Redesigning a nanobody against a bacterial glutaredoxin

The target is a bacterial glutaredoxin: MDAQEQIREQITQSPVVLYMKGSPAMPQCGFSSTAVQLLRACGVREFVSVNVLESPEIRQGIKDFSNWPTIPQLYVKGEFVGGCDIMREMYASGELQQLLGGLGPN

The starting nanobody, numbered sequentially along its chain: QVQLVESGGGLVRTGGSLRLSCAASGSDIGDMIKKWYRQAPGLQREWIATIFPNGLPVYASSVEGRFTGSRENEETVYLYLNNLEPEDTAVYYCEVLVISERRRYWGQGTQVTVSS

In silico complex, binder last:
């Protein structure tokens, strides 16, 4: 299965998918750590995470998939939402909270 | 270079409706995330709605149920303002994030005035 097909399947597994460096328990980049903190601040305690450090194919693949060059990347209901800086801005305005309201892997 | 035009503002009575339009054009600009903000005199700009490239909308709680966003095509989104109240009086702005450029563009704004 190529990286694009794998990514398409991953973003449909859960309403919230975060591509990050490391894991939610052990983020390996300050930007990824901040993204996890923002999701938790919005009440999303469980979400699918994909550690791109474990797969160079997915790391490059997700950048090609979204046309966004950096990690982390947040996907909600299959849509690319943004990276860390976008998530911060959305949190400050209340937008991230409204987007994520009631969502989780359940 | 992206060209961004908002339109559709005007004067309406309480309970009235308007349709705002945000058109963003340019060569080879790709997917865009379009957001609506408003700014009443003396207040900070307030986020009110986002329309993602596939048309998925998100609303601020202050307007949810009264305002509806929709995607017309690759360039244009609408914001339908229903059951307008004097507190909705503001300049309404569209912000466009061109994803491939990681660049934001703002329009000039369109005035909405709701009379009692």
């Amino acid at each position: 299965m190529d990286a694009q097909e794998q990514i398409r399947e991953q973003i449909t597994q859960s309403p919230v998918v975060l591509y990050m460096k490391g894991s939610p328990a052990m983020p390996q980049c300050g930007f990824s750590s901040t993204a996890v903190q923002l999701l938790r601040a919005c009440g999303v305690r469980e979400f699918v995470s994909v550690n791109v450090l474990e797969s160079p194919e997915i790391r490059q693949g997700i950048k090609d998939f979204s046309n966004w060059p950096t990690i982390p990347q947040l996907y909600v209901k299959g849509e690319f939402v943004g990276g860390c800086d976008i998530m911060r801005e959305m949190y400050a305005s209340g937008e991230l909270q409204q987007l994520l309201g009631g969502l989780g892997p359940n | 270079q992206v060209q961004l035009v908002e339109s559709g503002g005007g004067l309406v009575r309480t309970g009235g409706s308007l349709r705002l339009s945000c058109a963003a054009s340019g060569s080879d600009i790709g997917d865009m995330i379009k957001k609506w903000y408003r700014q009443a005199p003396g207040l900070q700009r307030e986020w009110i709605a986002t329309i993602f490239p596939n048309g998925l909308p998100v609303y601020a709680s202050s307007v949810e149920g009264r305002f509806t966003g929709s995607r017309e095509n690759e360039e244009t989104v609408y914001l339908y303002l229903n059951n307008l109240e004097p507190e909705d009086t503001a300049v309404y702005y569209c912000e466009v994030l061109v994803i491939s450029e990681r660049r934001r563009y703002w329009g000039q704004g369109t005035q909405v005035t709701v009379s009692s």

All structures and binding effects here are computed, and none has been tested experimentally.

Q: Does I99P bring about stronger predicted binding than the starting design has?

A: No, predicted binding weakens. The binder's I99, in CDR3, rests against F80 on a target strand. Proline meets the target's W68 instead, while the binder's L97 picks up target I86. Proline probably lacks the reach to cover F80, and it also constrains the loop. The start remains the working design.

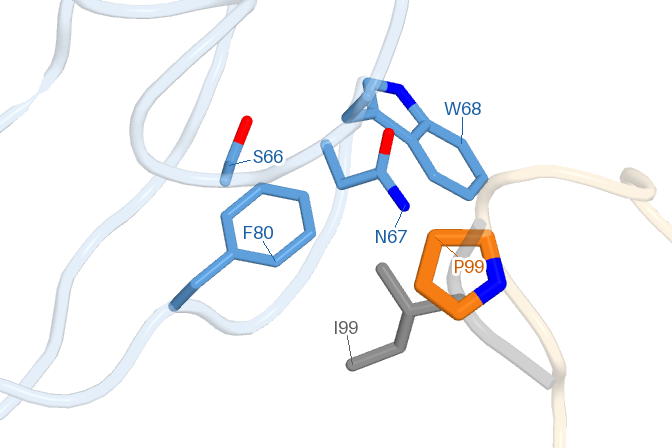
I99P near target W68 and F80, with the old side chain in gray, the new one in orange and target residues in blue. These views use one predicted model apiece and draw its polar contacts as dashes; only those that persist from model to model count as bonds in the text.

Q: G30R: keep or toss, binding-wise?

A: Either, as predicted binding is about the same. Neither glycine nor arginine at this CDR1 position makes lasting contact with the target, so the added charge seems to have no partner. The working design keeps G30.

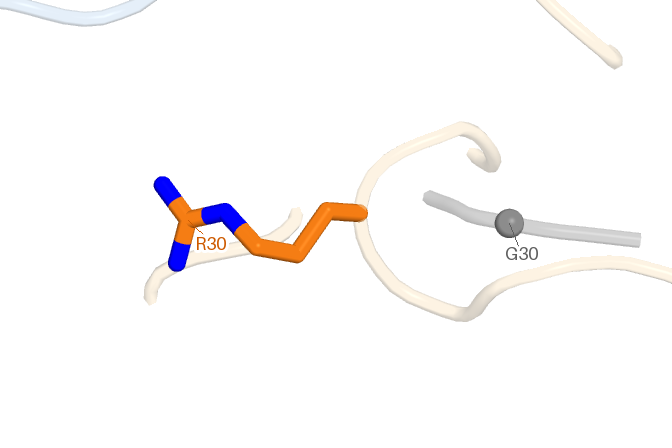
G30R, with the old binder laid onto the new pose and no target residue near enough to draw.

Q: Do M32L and R102Q compromise recognition of the target?

A: Yes, modelled recognition suffers. Position 32 in CDR1 stays clear of the target, and at 102 in CDR3, glutamine lies against the target's W68 and P69 just as arginine does. These contacts don't explain the decline or show which substitution causes it. Both are dropped.

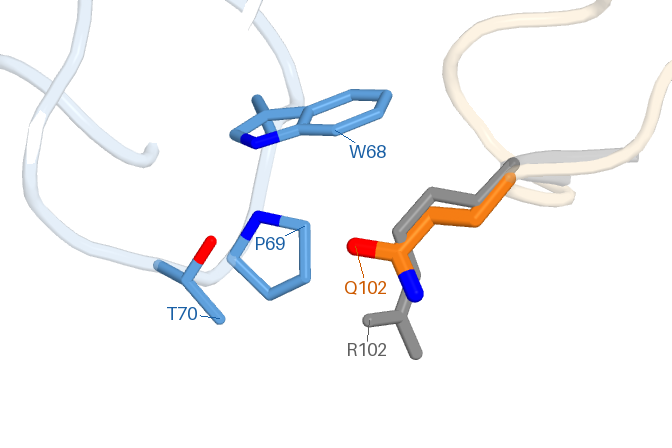
R102Q beside target W68, P69 and T70.

Q: If we swap in R102P and R104K, does the binder hold onto the target any differently?

A: Yes, it is predicted to hold on better. In CDR3, proline preserves the contact with target W68 and P69, and lysine preserves the salt bridge to E89 on a target helix. The binder's L97 also comes to rest on W68. A stiffer loop may sit more snugly against the tryptophan, though neither substitution can be credited alone. Both enter the working design.

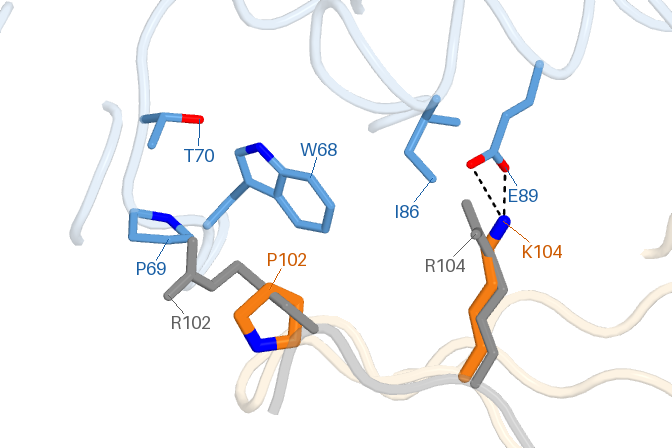
R102P and R104K with target W68, P69 and E89.

Q: Do T50R and V58L give stronger predicted binding than the working design?

A: No, predicted binding is far weaker, and the model cannot place the binder reliably. In the working design's CDR2, T50 hydrogen-bonds to the target's E95, and V58 nestles against target Q98 and L99. Arginine might look like a good partner for a glutamate, but both substitutions add bulk and may crowd this helix. Neither is kept.

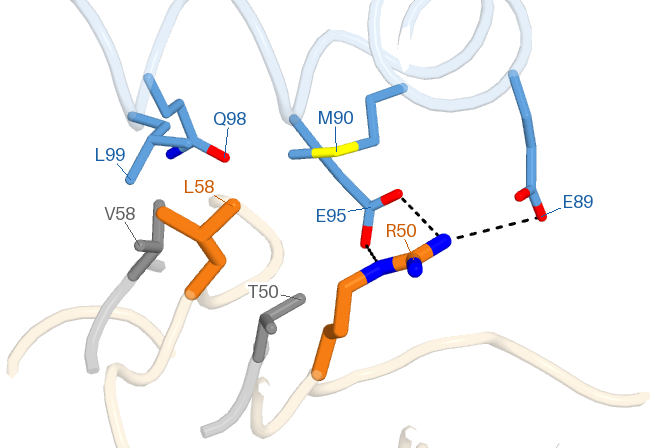
T50R and V58L near target E95, Q98 and L99.

Q: K104D: keep or toss?

A: Toss; predicted binding worsens sharply, with no trustworthy bound arrangement. The binder's K104 pairs with the target's E89, as arginine did before it. Aspartate removes that salt bridge and would face the glutamate with another negative charge. Since this substitution comes alone, it is good evidence that the charge here matters.

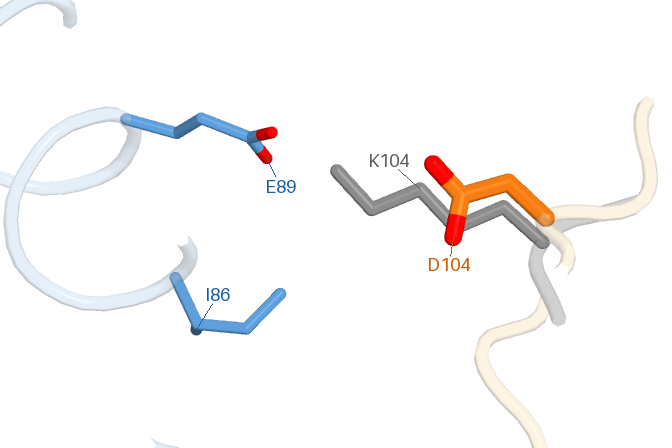
K104D laid onto the earlier design's pose, near target I86 and E89.

Q: Do L97K and S100R compromise recognition?

A: Yes, severely in the model, which no longer settles on a binding position. In the working design's CDR3, L97 leans on the target's W68 and the small S100 sits against target N67. Lysine would put a charge into a greasy contact, and arginine may need more room than serine leaves. Either could be responsible, and both are discarded.

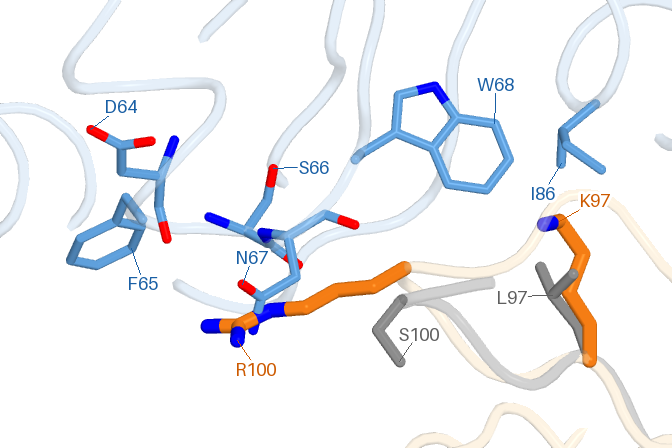
L97K and S100R laid onto the earlier design's pose, near target N67, W68 and I86.

Q: With N54D and S100Y swapped in, does the binder hold on any differently?

A: Yes, it is predicted to lose much of its hold, and its placement becomes uncertain. The binder's N54, in CDR2, hydrogen-bonds to the target's E79. Aspartate has no amide to donate that bond and would probably repel the glutamate. Tyrosine at 100 again puts something large beside target N67. Their effects can't be separated, and the working design stands.

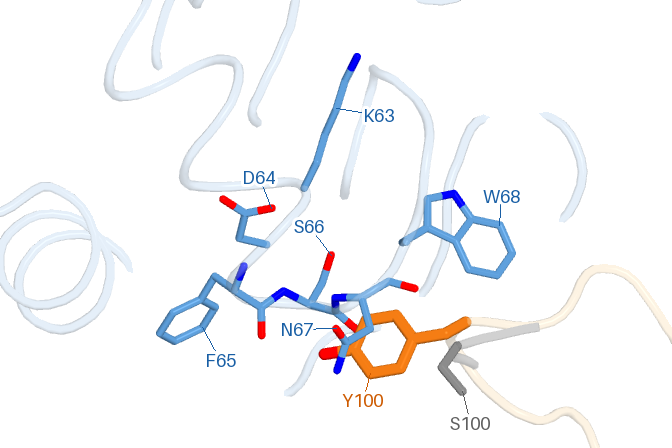
S100Y laid onto the earlier design's pose, near target S66, N67 and W68.

Q: Do K35N and N54H strengthen predicted binding?

A: No, it weakens greatly, and no dependable complex emerges. The binder's K35, in CDR1, forms a salt bridge with the target's E95, which a short, neutral asparagine cannot replace. Histidine at 54 may also fit target E79 differently from asparagine. The lost charge is a plausible cause, though it is not isolated. Both are set aside.

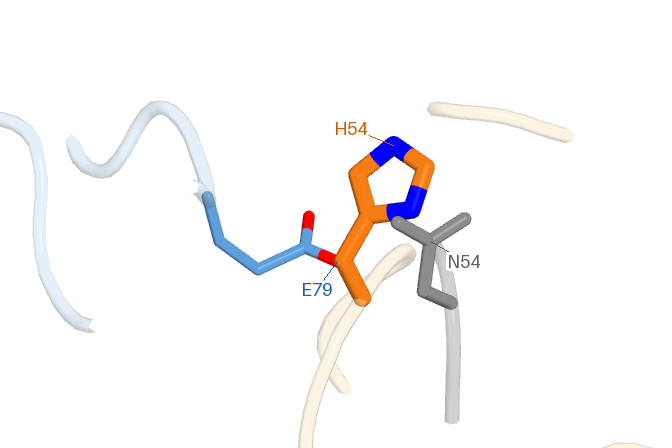
N54H laid onto the earlier design's pose, next to target E79.

Q: I33L with Y59L: keep or toss?

A: Toss; computed binding is much worse. At 33 in CDR1, leucine only grazes the target's F80 and V81, as isoleucine does. At 59 in CDR2, the backbone hydrogen bond to target Q98 survives. The binder's L97 does lose target W68, which hints at an indirect shift, but the contacts hardly account for so large a drop.

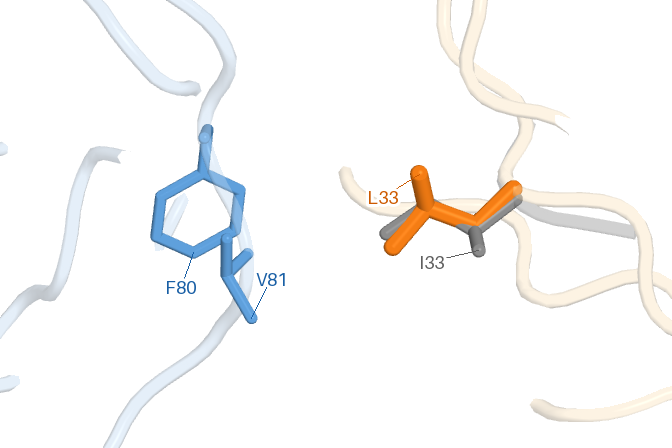
I33L near target F80 and V81.

Q: Do P53A and P102Q compromise recognition?

A: No, predicted recognition improves. The binder's A53, like the proline, only brushes target E79, and Q102 keeps the contact with target W68 and P69. The larger change is nearby in CDR2. The binder's N54 trades its side-chain hydrogen bond to E79 for a backbone one, G55 adds its backbone to that grip, and L56 meets target K77. In CDR3, S100 leaves target N67.

Removing proline 53 may free the loop to turn its backbone toward the glutamate. That is an inference, since the substitutions come together, and Q102 has already appeared in a design that fared worse. Both join the working design.

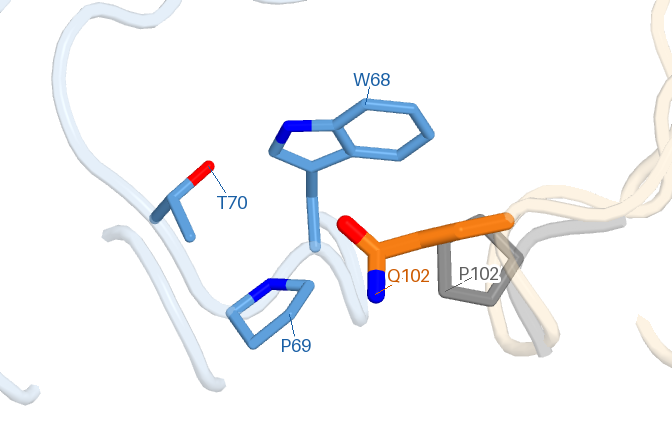
P102Q beside target W68, P69 and T70.

Q: If we swap in Q102E and K104F, does the hold change?

A: Yes, the modelled hold is far poorer. The binder's E102 still lies against target W68 and P69, but F104 makes only glancing contact with target E89, and the salt bridge is gone. In CDR2, G55 and L56 lose backbone bonds to target E79, although N54 regains its side-chain bond. The result fits a need for positive charge at 104, but the new acid at 102 may contribute. Neither is kept.

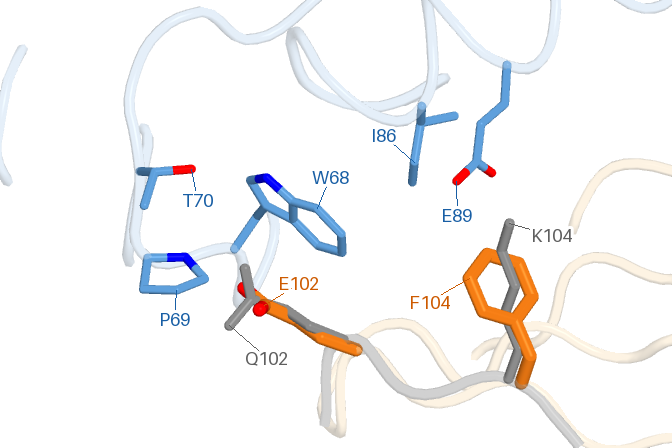
Q102E and K104F with target W68, P69 and E89.

Q: Does N54K bring about stronger predicted binding than the working design has?

A: Yes, stronger binding is predicted. Lysine in CDR2 retains the backbone bond and close contact with the target's E79, and adds a hydrogen bond to the backbone of target G78. The binder's A53 now bonds to E79 through its backbone too. The longer side chain appears to reach an acceptor that asparagine does not. Positive charge may also suit the neighborhood, though no salt bridge is seen. K54 is carried forward.

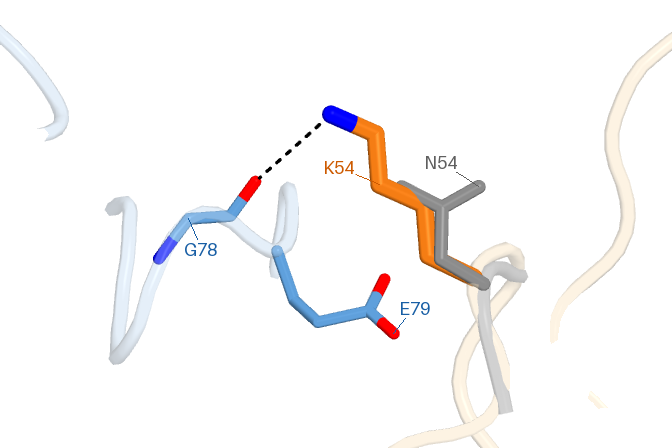
N54K beside target G78 and E79.

Q: K54N with L97F: keep or toss?

A: Toss; predicted binding falls steeply. Asparagine at 54 hydrogen-bonds to target E79 but gives up target G78. The binder's G55 and L56 lose their backbone bonds to E79, and L56 leaves target K77. In CDR3, F97 touches target I86 as well as W68, yet the added contact does not rescue the design. Undoing the lysine probably explains part of the loss, and the bulkier ring may add to it.

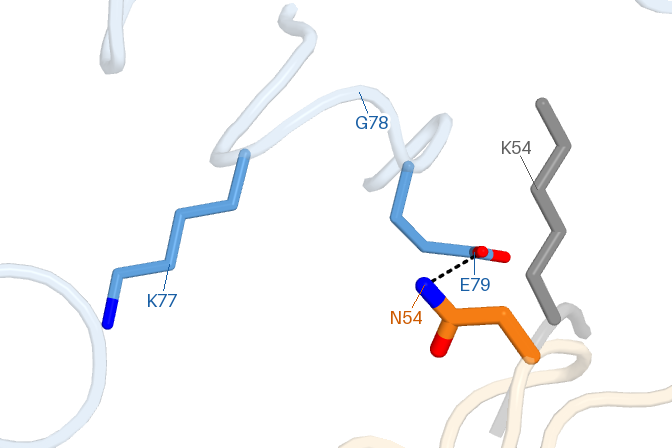
K54N near target K77, G78 and E79.

Q: Does I99P compromise recognition in the current working design?

A: Yes, modelled recognition is badly compromised. Here the binder's I99 spans the target's W68 and F80, while proline keeps only W68. As in the starting design, the binder's L97 gains target I86 without making up the difference. The same pattern in both backgrounds suggests that reaching F80 matters, so isoleucine stays.

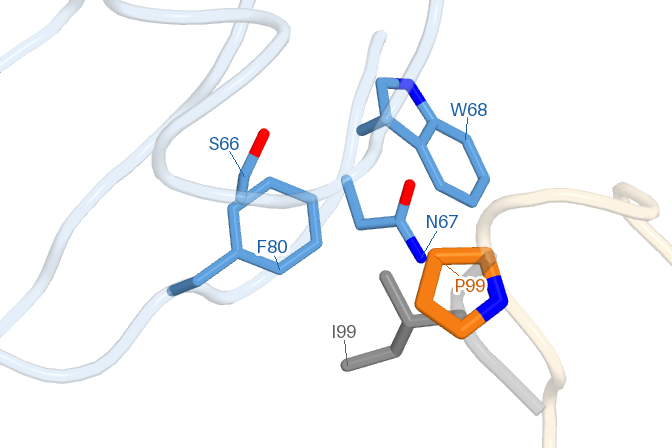
I99P near target W68 and F80.

Q: If we swap in D31N and K34F, does the binder hold on any differently?

A: Not really; the predicted hold is much as before. Neither CDR1 position engages the target consistently, with the old residues or the new, which probably explains why removing their charges matters little. The working design is unchanged.

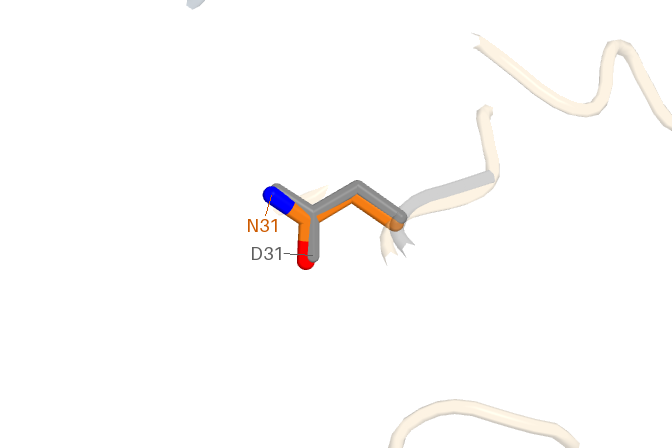
D31N, with no target residue near enough to draw.

The best design overall is the one made by N54K. It differs from the start by P53A, N54K, R102Q and R104K, has a confidently modelled interface, and is predicted to bind far better.

Its sequence is: QVQLVESGGGLVRTGGSLRLSCAASGSDIGDMIKKWYRQAPGLQREWIATIFAKGLPVYASSVEGRFTGSRENEETVYLYLNNLEPEDTAVYYCEVLVISEQRKYWGQGTQVTVSS

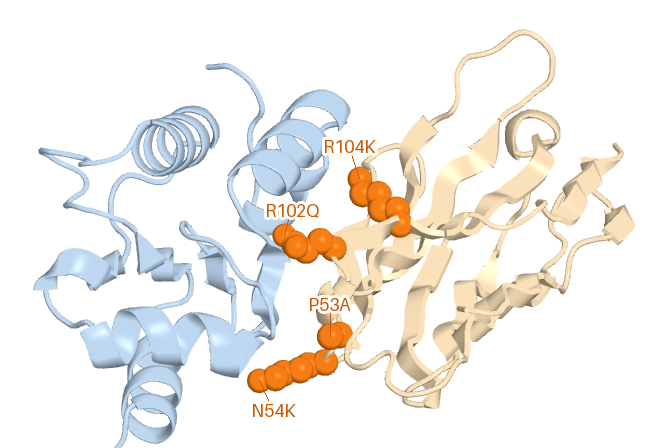
The final complex, with the target in pale blue, the binder in pale orange and side chains that differ from the start as orange spheres.

What does this target want from a binder? The predictions favor matching its glutamates with positive charges and hydrogen-bond donors. Target E89 calls for lysine or arginine at binder position 104. Target E95 is served by the binder's K35 and compact T50, though neither was changed alone. Target E79 is held by the CDR2 backbone from 53 to 56, in a loop with alanine at 53 and a lysine at 54 that reaches target G78.

Between those anchors, the models favor hydrophobic side chains that fit: the binder's L97 against target W68, I99 across W68 and F80, and V58 against Q98 and L99. The binder's W47 and F52, never varied, cover the E95 helix and the strand around V81, respectively. Position 102 touches target W68 and P69 with every residue tried, so no single chemistry stands out there.

The predictions argue most directly against proline at binder position 99 and aspartate at 104. With less certainty, because the substitutions came in pairs, they discourage an acid at 54, extra bulk at 50, 58 or 100, lysine or phenylalanine at 97, and leucines at 33 and 59. The substitutions tried at binder positions 30, 31 and 34, away from the target, offer no predicted gain.